# Nanobody substitutions at a helix and loop of ribosomal protein uL22

The surface this nanobody covers is made of helical stretches and an adjoining loop on uL22, a large ribosomal subunit protein from a Chloroflexota bacterium. Every structure here is a computer model, and every binding outcome is a prediction drawn from those models, not a measurement.

Target sequence: MATVAESHLVKASAIRVPGSAHKKRLIANLVRGKKANDAMVTLKFMPQAAAKDVAKVVATAIANAENNFGMNGDDLFIKSIMINDAPALKRRRFASRGRSVLRLKRYSHIHVVVTEQEGKVA

Starting nanobody: QVQLVESGGGLVQAGGSLRLSCAASGFTVYDHGMYWYRQAPGKEREWVAAIARGGGNTRYADSVKGRFTISRDNAKNTVYLQMNSLKPEDTAVYYCNVKVRESWFDITHYWGQGTQVTVSA

Predicted starting complex, target first:
Amino acid sequence: MATVAESHLVKASAIRVPGSAHKKRLIANLVRGKKANDAMVTLKFMPQAAAKDVAKVVATAIANAENNFGMNGDDLFIKSIMINDAPALKRRRFASRGRSVLRLKRYSHIHVVVTEQEGKVA
Amino acid sequence: QVQLVESGGGLVQAGGSLRLSCAASGFTVYDHGMYWYRQAPGKEREWVAAIARGGGNTRYADSVKGRFTISRDNAKNTVYLQMNSLKPEDTAVYYCNVKVRESWFDITHYWGQGTQVTVSA
Repeated sequence: MATVAESHLVKASAIRVPGSAHKKRLIANLVRGKKANDAMVTLKFMPQAAAKDVAKVVATAIANAENNFGMNGDDLFIKSIMINDAPALKRRRFASRGRSVLRLKRYSHIHVVVTEQEGKVA
Repeated sequence: QVQLVESGGGLVQAGGSLRLSCAASGFTVYDHGMYWYRQAPGKEREWVAAIARGGGNTRYADSVKGRFTISRDNAKNTVYLQMNSLKPEDTAVYYCNVKVRESWFDITHYWGQGTQVTVSA
């Protein structure tokens, strides 16, 4: 096994981010596998709230790689991005005439992994 | 304001040594990853070495492993590159670099002016 292309996997996560996992997965699919800085440009110009949520975690992963591991952010790729459902918050609100309505506030977790080399595994 | 000032370059014969310094101001070198790059004439700027924030890890390009050592002196807010066993192919302008995230979408790369290292055969 060659050791020439040793890479560290650098992670960042956001736990219980407001919003459904479905919307975030649509955004994640657009950027998975891309160069991290190119992904940040793509996400910057998207109008969806989920894009901002994903962008924050990608940016955090890049910063972790640069500051904690001495990596060059320009060489980072999004190796994985996983969106998991988190427990929803159930709320009751009074409607008219004393009735209450059950509403769900959905949350999700965002997990990003970046690595230095596209497609290479050491 | 962030500033990086490199020094210590010069002319040296192959096999010799030099120590480059990067004096930093406007931020604390302990709190950031710090980098050395170099650019030879007619070539793209290439990464040479990095030191992670805190007491973190060091990393080196394959072409300099075993010969170059990056370090820092937090009291002087200065980063060093000790270059040993120099070769003519190490001839380049050496740049100190830090990457500062200004916002979620904005990262600013700060560079020094560079210091020339020339290695004669």

Numbering is sequential along each chain, not by an antibody scheme. Each variant carries one substitution in the nanobody and is compared with the parent sequence, the best design up to that point.

## 1. Position 101 in CDR3

Does R to N at position 101 improve predicted binding? No, it makes it worse. The parent's R101 rests against A59 on a target helix, while the variant cannot be placed reliably. Asparagine may lack the reach or charge that suits this spot.

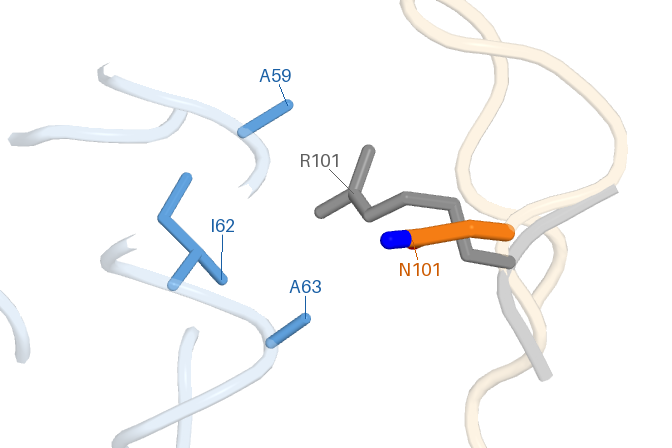
R to N at position 101 near A59, I62 and A63, with the old side chain gray, the new one orange and target residues blue. These views use one predicted model apiece and draw its polar contacts as dashes; the text counts only contacts that most of the models share.

## 2. Position 53 in CDR2

Would you expect R to P at position 53 to destabilise the complex? Yes, it is likely destabilised. R53 lies against target N67, shares a backbone hydrogen bond with it, and also hydrogen-bonds to target N68. Proline has no backbone NH or polar side chain, which may explain why no convincing complex emerges.

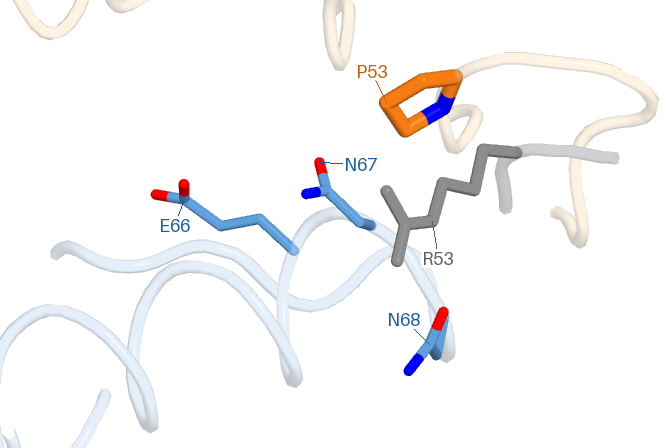
R to P at position 53 beside target E66, N67 and N68.

## 3. Position 104 in CDR3

Is predicted binding lost with W to T at position 104? No, it is gained. Tryptophan touches target K56, whereas threonine touches both A55 and K56. Binder F105 also reaches target L43, although binder D106 loses its salt bridge to target K44. The smaller residue may let CDR3 settle better against the helices. T104 joins the parent sequence.

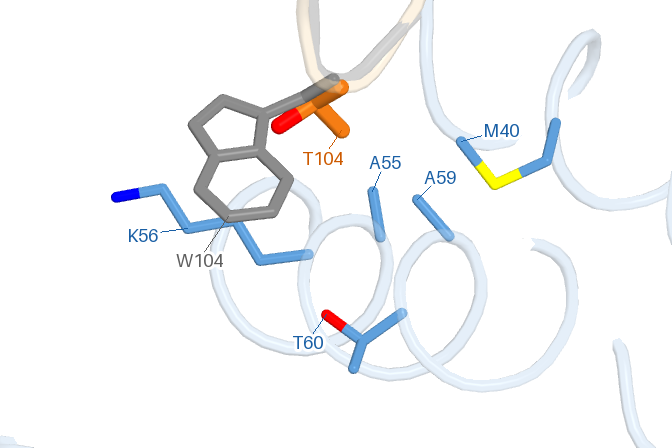
W to T at position 104 near target A55, K56 and A59.

## 4. Position 50 in CDR2

Is A to N at position 50 an upgrade or a downgrade for predicted binding? A large downgrade. A50 sits against G70 in the target loop, and with asparagine the binding pose becomes uncertain. A methyl group so near the target's backbone probably leaves little room for a larger, polar replacement.

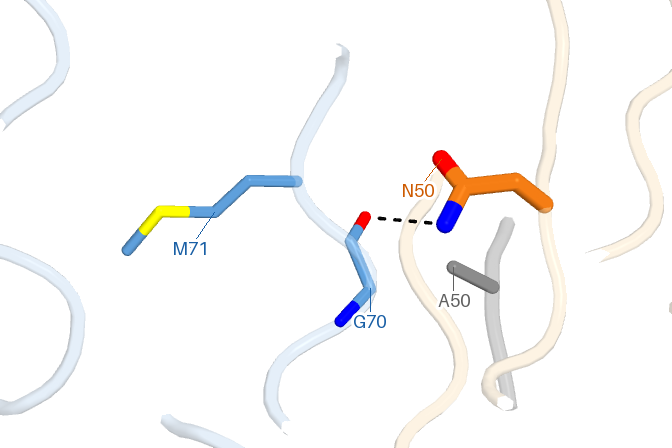
A to N at position 50 beside target G70 and M71.

## 5. Position 33 in CDR1

Is predicted binding increased, decreased or unchanged by G to K at position 33? Greatly decreased. The backbone of G33 hydrogen-bonds to target N67, and the variant has no dependable docked structure. Lysine's long side chain may obstruct that close approach.

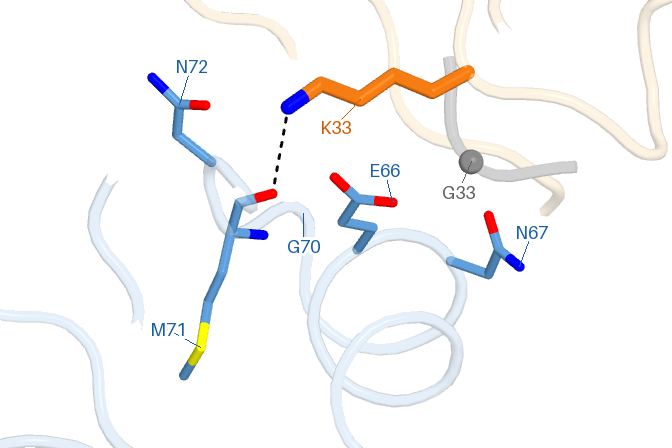
G to K at position 33 near target E66, N67 and G70.

## 6. Position 35 in CDR1

Does Y to F at position 35 improve predicted binding? Yes. Tyrosine hydrogen-bonds to the backbone of target E66 and M71 and leans on E66 and G70. Phenylalanine gives up those bonds, but its ring touches E66, G70 and M71. Perhaps the hydroxyl's bonds do not repay the cost of taking it out of water. F35 is carried forward.

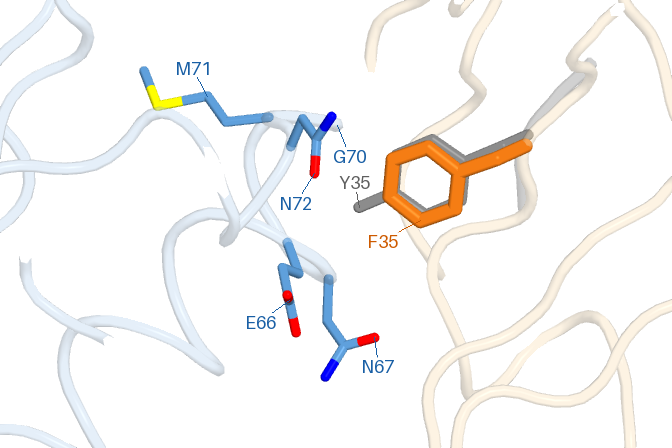
Y to F at position 35 among target E66, G70 and M71.

## 7. Position 104 in CDR3

Would you expect T to M at position 104 to destabilise the complex? Yes, the model points to a less stable complex. Both residues touch target A55 and K56, so the contacts do not explain the difference. Since threonine also does better than tryptophan, a compact side chain seems to suit the position, and T104 stays.

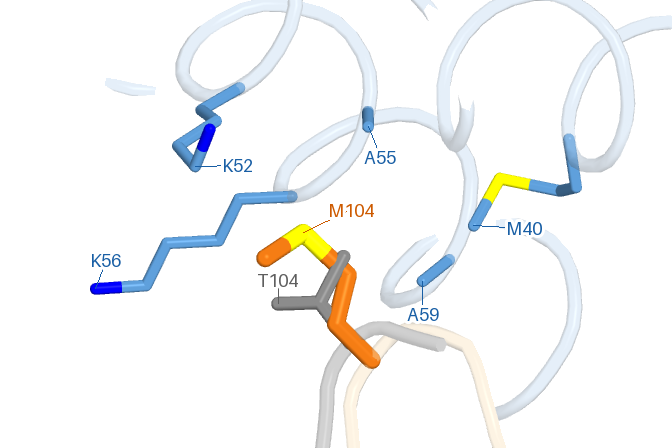
T to M at position 104 near target K52, A55 and K56.

## 8. Position 50 in CDR2

Is predicted binding lost with A to N at position 50, now that the parent carries F35? Yes, it declines steeply. The pose shifts, and N50 hydrogen-bonds to the backbone of target N68 in place of alanine's contact with G70. Binder F35 gains target N67 but leaves M71, and the hydrogen bonds from binder G33 to N67 and binder Y37 to target N72 disappear. The new bond appears to be poor compensation for displacing the interface.

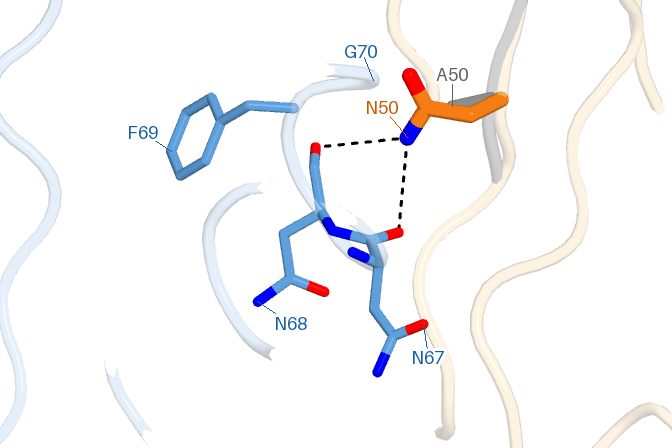
A to N at position 50 near target N67, N68 and G70, with the parent binder overlaid on the variant's pose.

## 9. Position 109 in CDR3

For predicted binding, is H to K at position 109 an upgrade or a downgrade? Neither; it is a sideways move. Histidine only grazes target D74, while lysine forms a salt bridge with it. A charge pair at the edge of an interface may add little because water competes for both partners. The parent keeps H109.

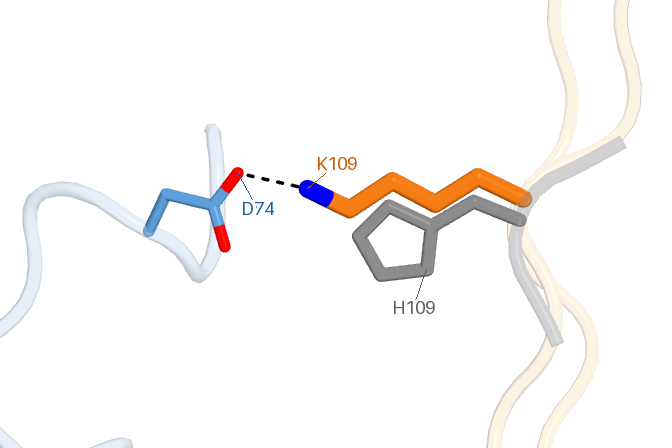
H to K at position 109 beside target D74.

## 10. Position 33 in CDR1

Does G to H at position 33 raise predicted binding, lower it or leave it unchanged? It lowers it sharply. Where glycine offers a backbone hydrogen bond to target N67, histidine yields no trustworthy pose. Its ring, like lysine's chain, probably needs more space than there is.

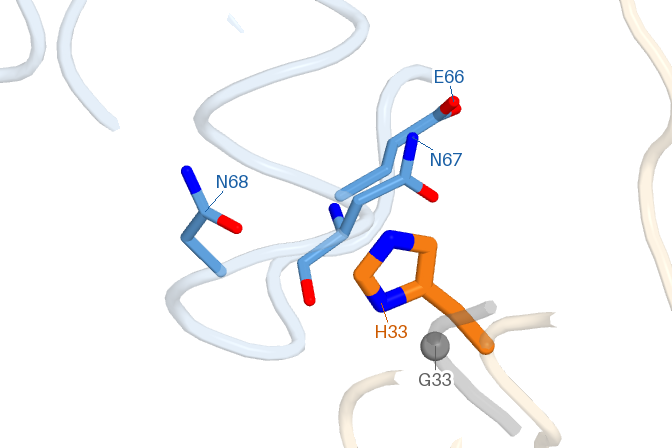
G to H at position 33 near target E66, N67 and N68.

## 11. Position 99 in CDR3

Does K to M at position 99 improve predicted binding? No, it makes it much worse. K99 lies against target E66, and the methionine variant finds no well-defined placement. Methionine is similar in size but neutral, so positive charge near the glutamate may matter, although the parent shows no salt bridge there.

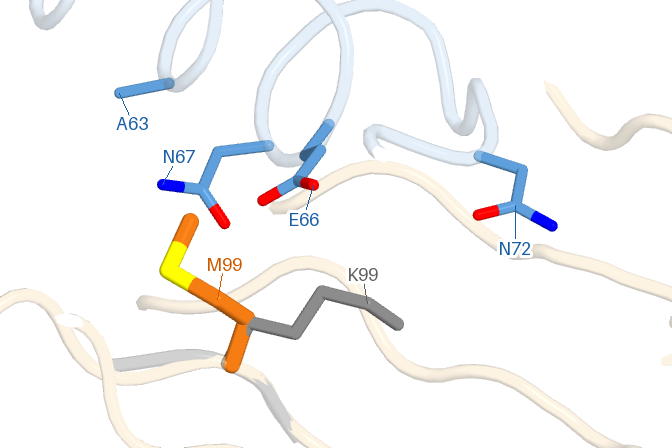
K to M at position 99 near target A63, E66 and N67.

## 12. Position 101 in CDR3

Would you expect R to Q at position 101 to destabilise the complex? Yes, a weaker complex is predicted. Glutamine keeps arginine's contact with target A59, so that contact does not account for the decline. Both amides tried here are shorter than arginine and neutral, suggesting a role for length, charge or both.

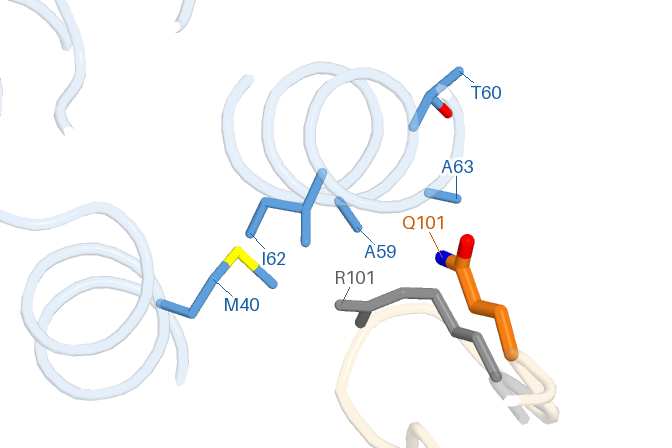
R to Q at position 101 near target A59, I62 and A63.

## 13. Position 33 in CDR1

Is predicted binding lost with G to F at position 33? Yes, it falls a long way. The model cannot settle on a complex to replace the one in which G33 bonds to target N67. Charged, polar and hydrophobic replacements all fare badly, pointing to their shared bulk or to a backbone shape that needs glycine.

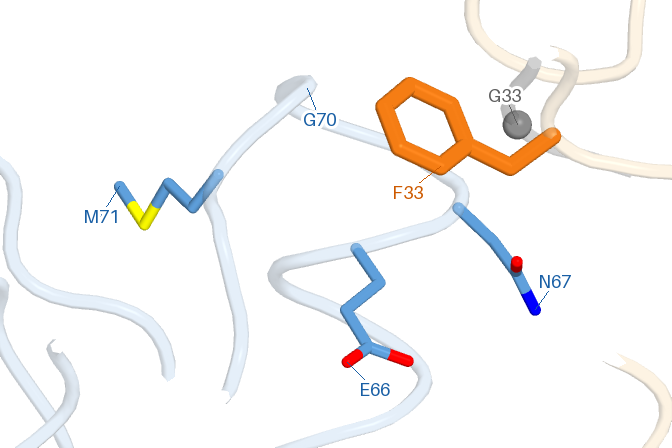
G to F at position 33 near target E66, N67 and M71.

## 14. Position 105 in CDR3

Is F to N at position 105 a predicted upgrade or downgrade? A severe downgrade. F105 nestles among M40, L43, K44 and A55 on the target's helices, while the variant's placement is unreliable. A small amide is probably a poor substitute for an aromatic ring on this largely hydrophobic patch.

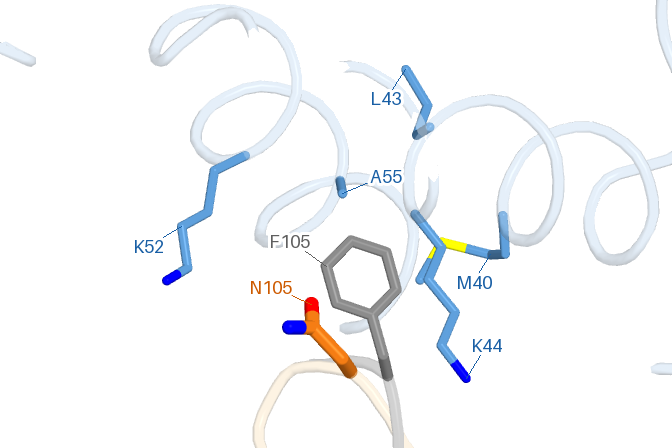
F to N at position 105 near target M40, L43, K44 and A55, with the variant overlaid on the parent's pose.

## 15. Position 53 in CDR2

With T104 and F35 in the parent, is predicted binding increased, decreased or unchanged by R to P at position 53? Greatly decreased. R53 still hydrogen-bonds to target N67 and N68 in the parent, and proline again leaves the pose in doubt. Either the lost side chain or the constrained backbone could be responsible.

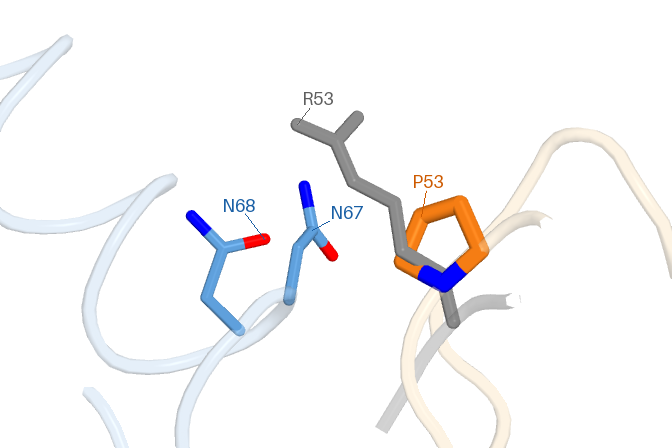
R to P at position 53 beside target N67 and N68.

## 16. Position 59 in CDR2

Does R to S at position 59 improve predicted binding? Yes. Arginine touches target G70 and forms a salt bridge with target E116. Serine gives up that bridge and hydrogen-bonds to the backbone of G70, partly through its own backbone. Binder N57 now bonds to the backbone of target N68 and touches F69, and framework W47 meets target N72.

In exchange, binder F35, Y37 and K99 lose their contacts with target M71, N72 and E66, respectively. The short side chain seems to let CDR2 lie closer along the target loop. S59 is kept.

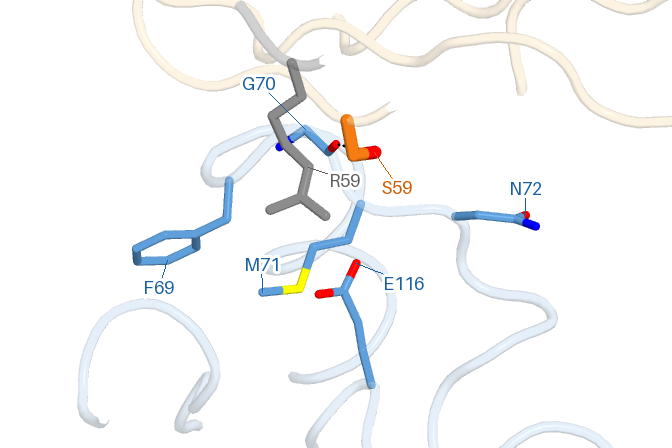
R to S at position 59 near target F69, G70 and E116.

## What the target wants from a binder

The best design overall combines W to T at position 104, Y to F at position 35 and R to S at position 59. Its predicted binding is far better than the starting nanobody's, and its interface is modelled with confidence.

Final nanobody: QVQLVESGGGLVQAGGSLRLSCAASGFTVYDHGMFWYRQAPGKEREWVAAIARGGGNTSYADSVKGRFTISRDNAKNTVYLQMNSLKPEDTAVYYCNVKVRESTFDITHYWGQGTQVTVSA

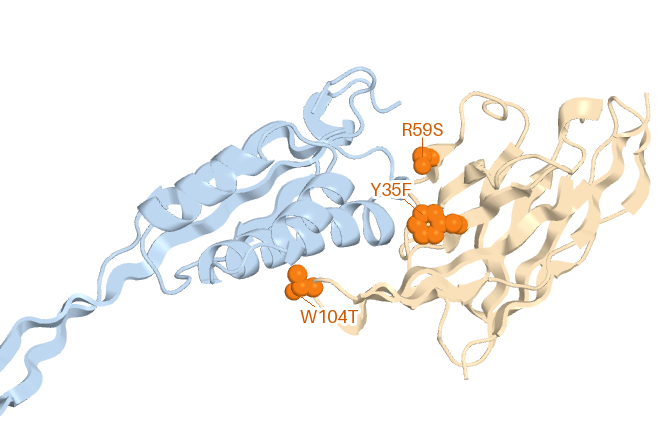
The whole final complex, with the target pale blue, the binder pale orange and side chains that differ from the start as orange spheres.

Along target E66 to G70, the predictions favor close backbone contact and small residues: glycine at binder position 33, alanine at 50 and serine at 59. Binder R53 and N57 add hydrogen bonds, and phenylalanine at 35 rests against target E66.

On the target patch formed by M40, L43, K44 and A55, they favor an aromatic ring at binder position 105 beside a compact threonine at 104. They also prefer arginine at 101 and lysine at 99, though the latter's contact with target E66 is absent from the final model.

The predictions argue against bulk at 33, 50 or 104, proline at 53, a small polar residue at 105, and neutral replacements at 99 or 101. Salt bridges alone are a poor guide here: adding one to target D74 leaves predicted binding about the same, while those to target K44 and E116 are lost in variants predicted to bind better.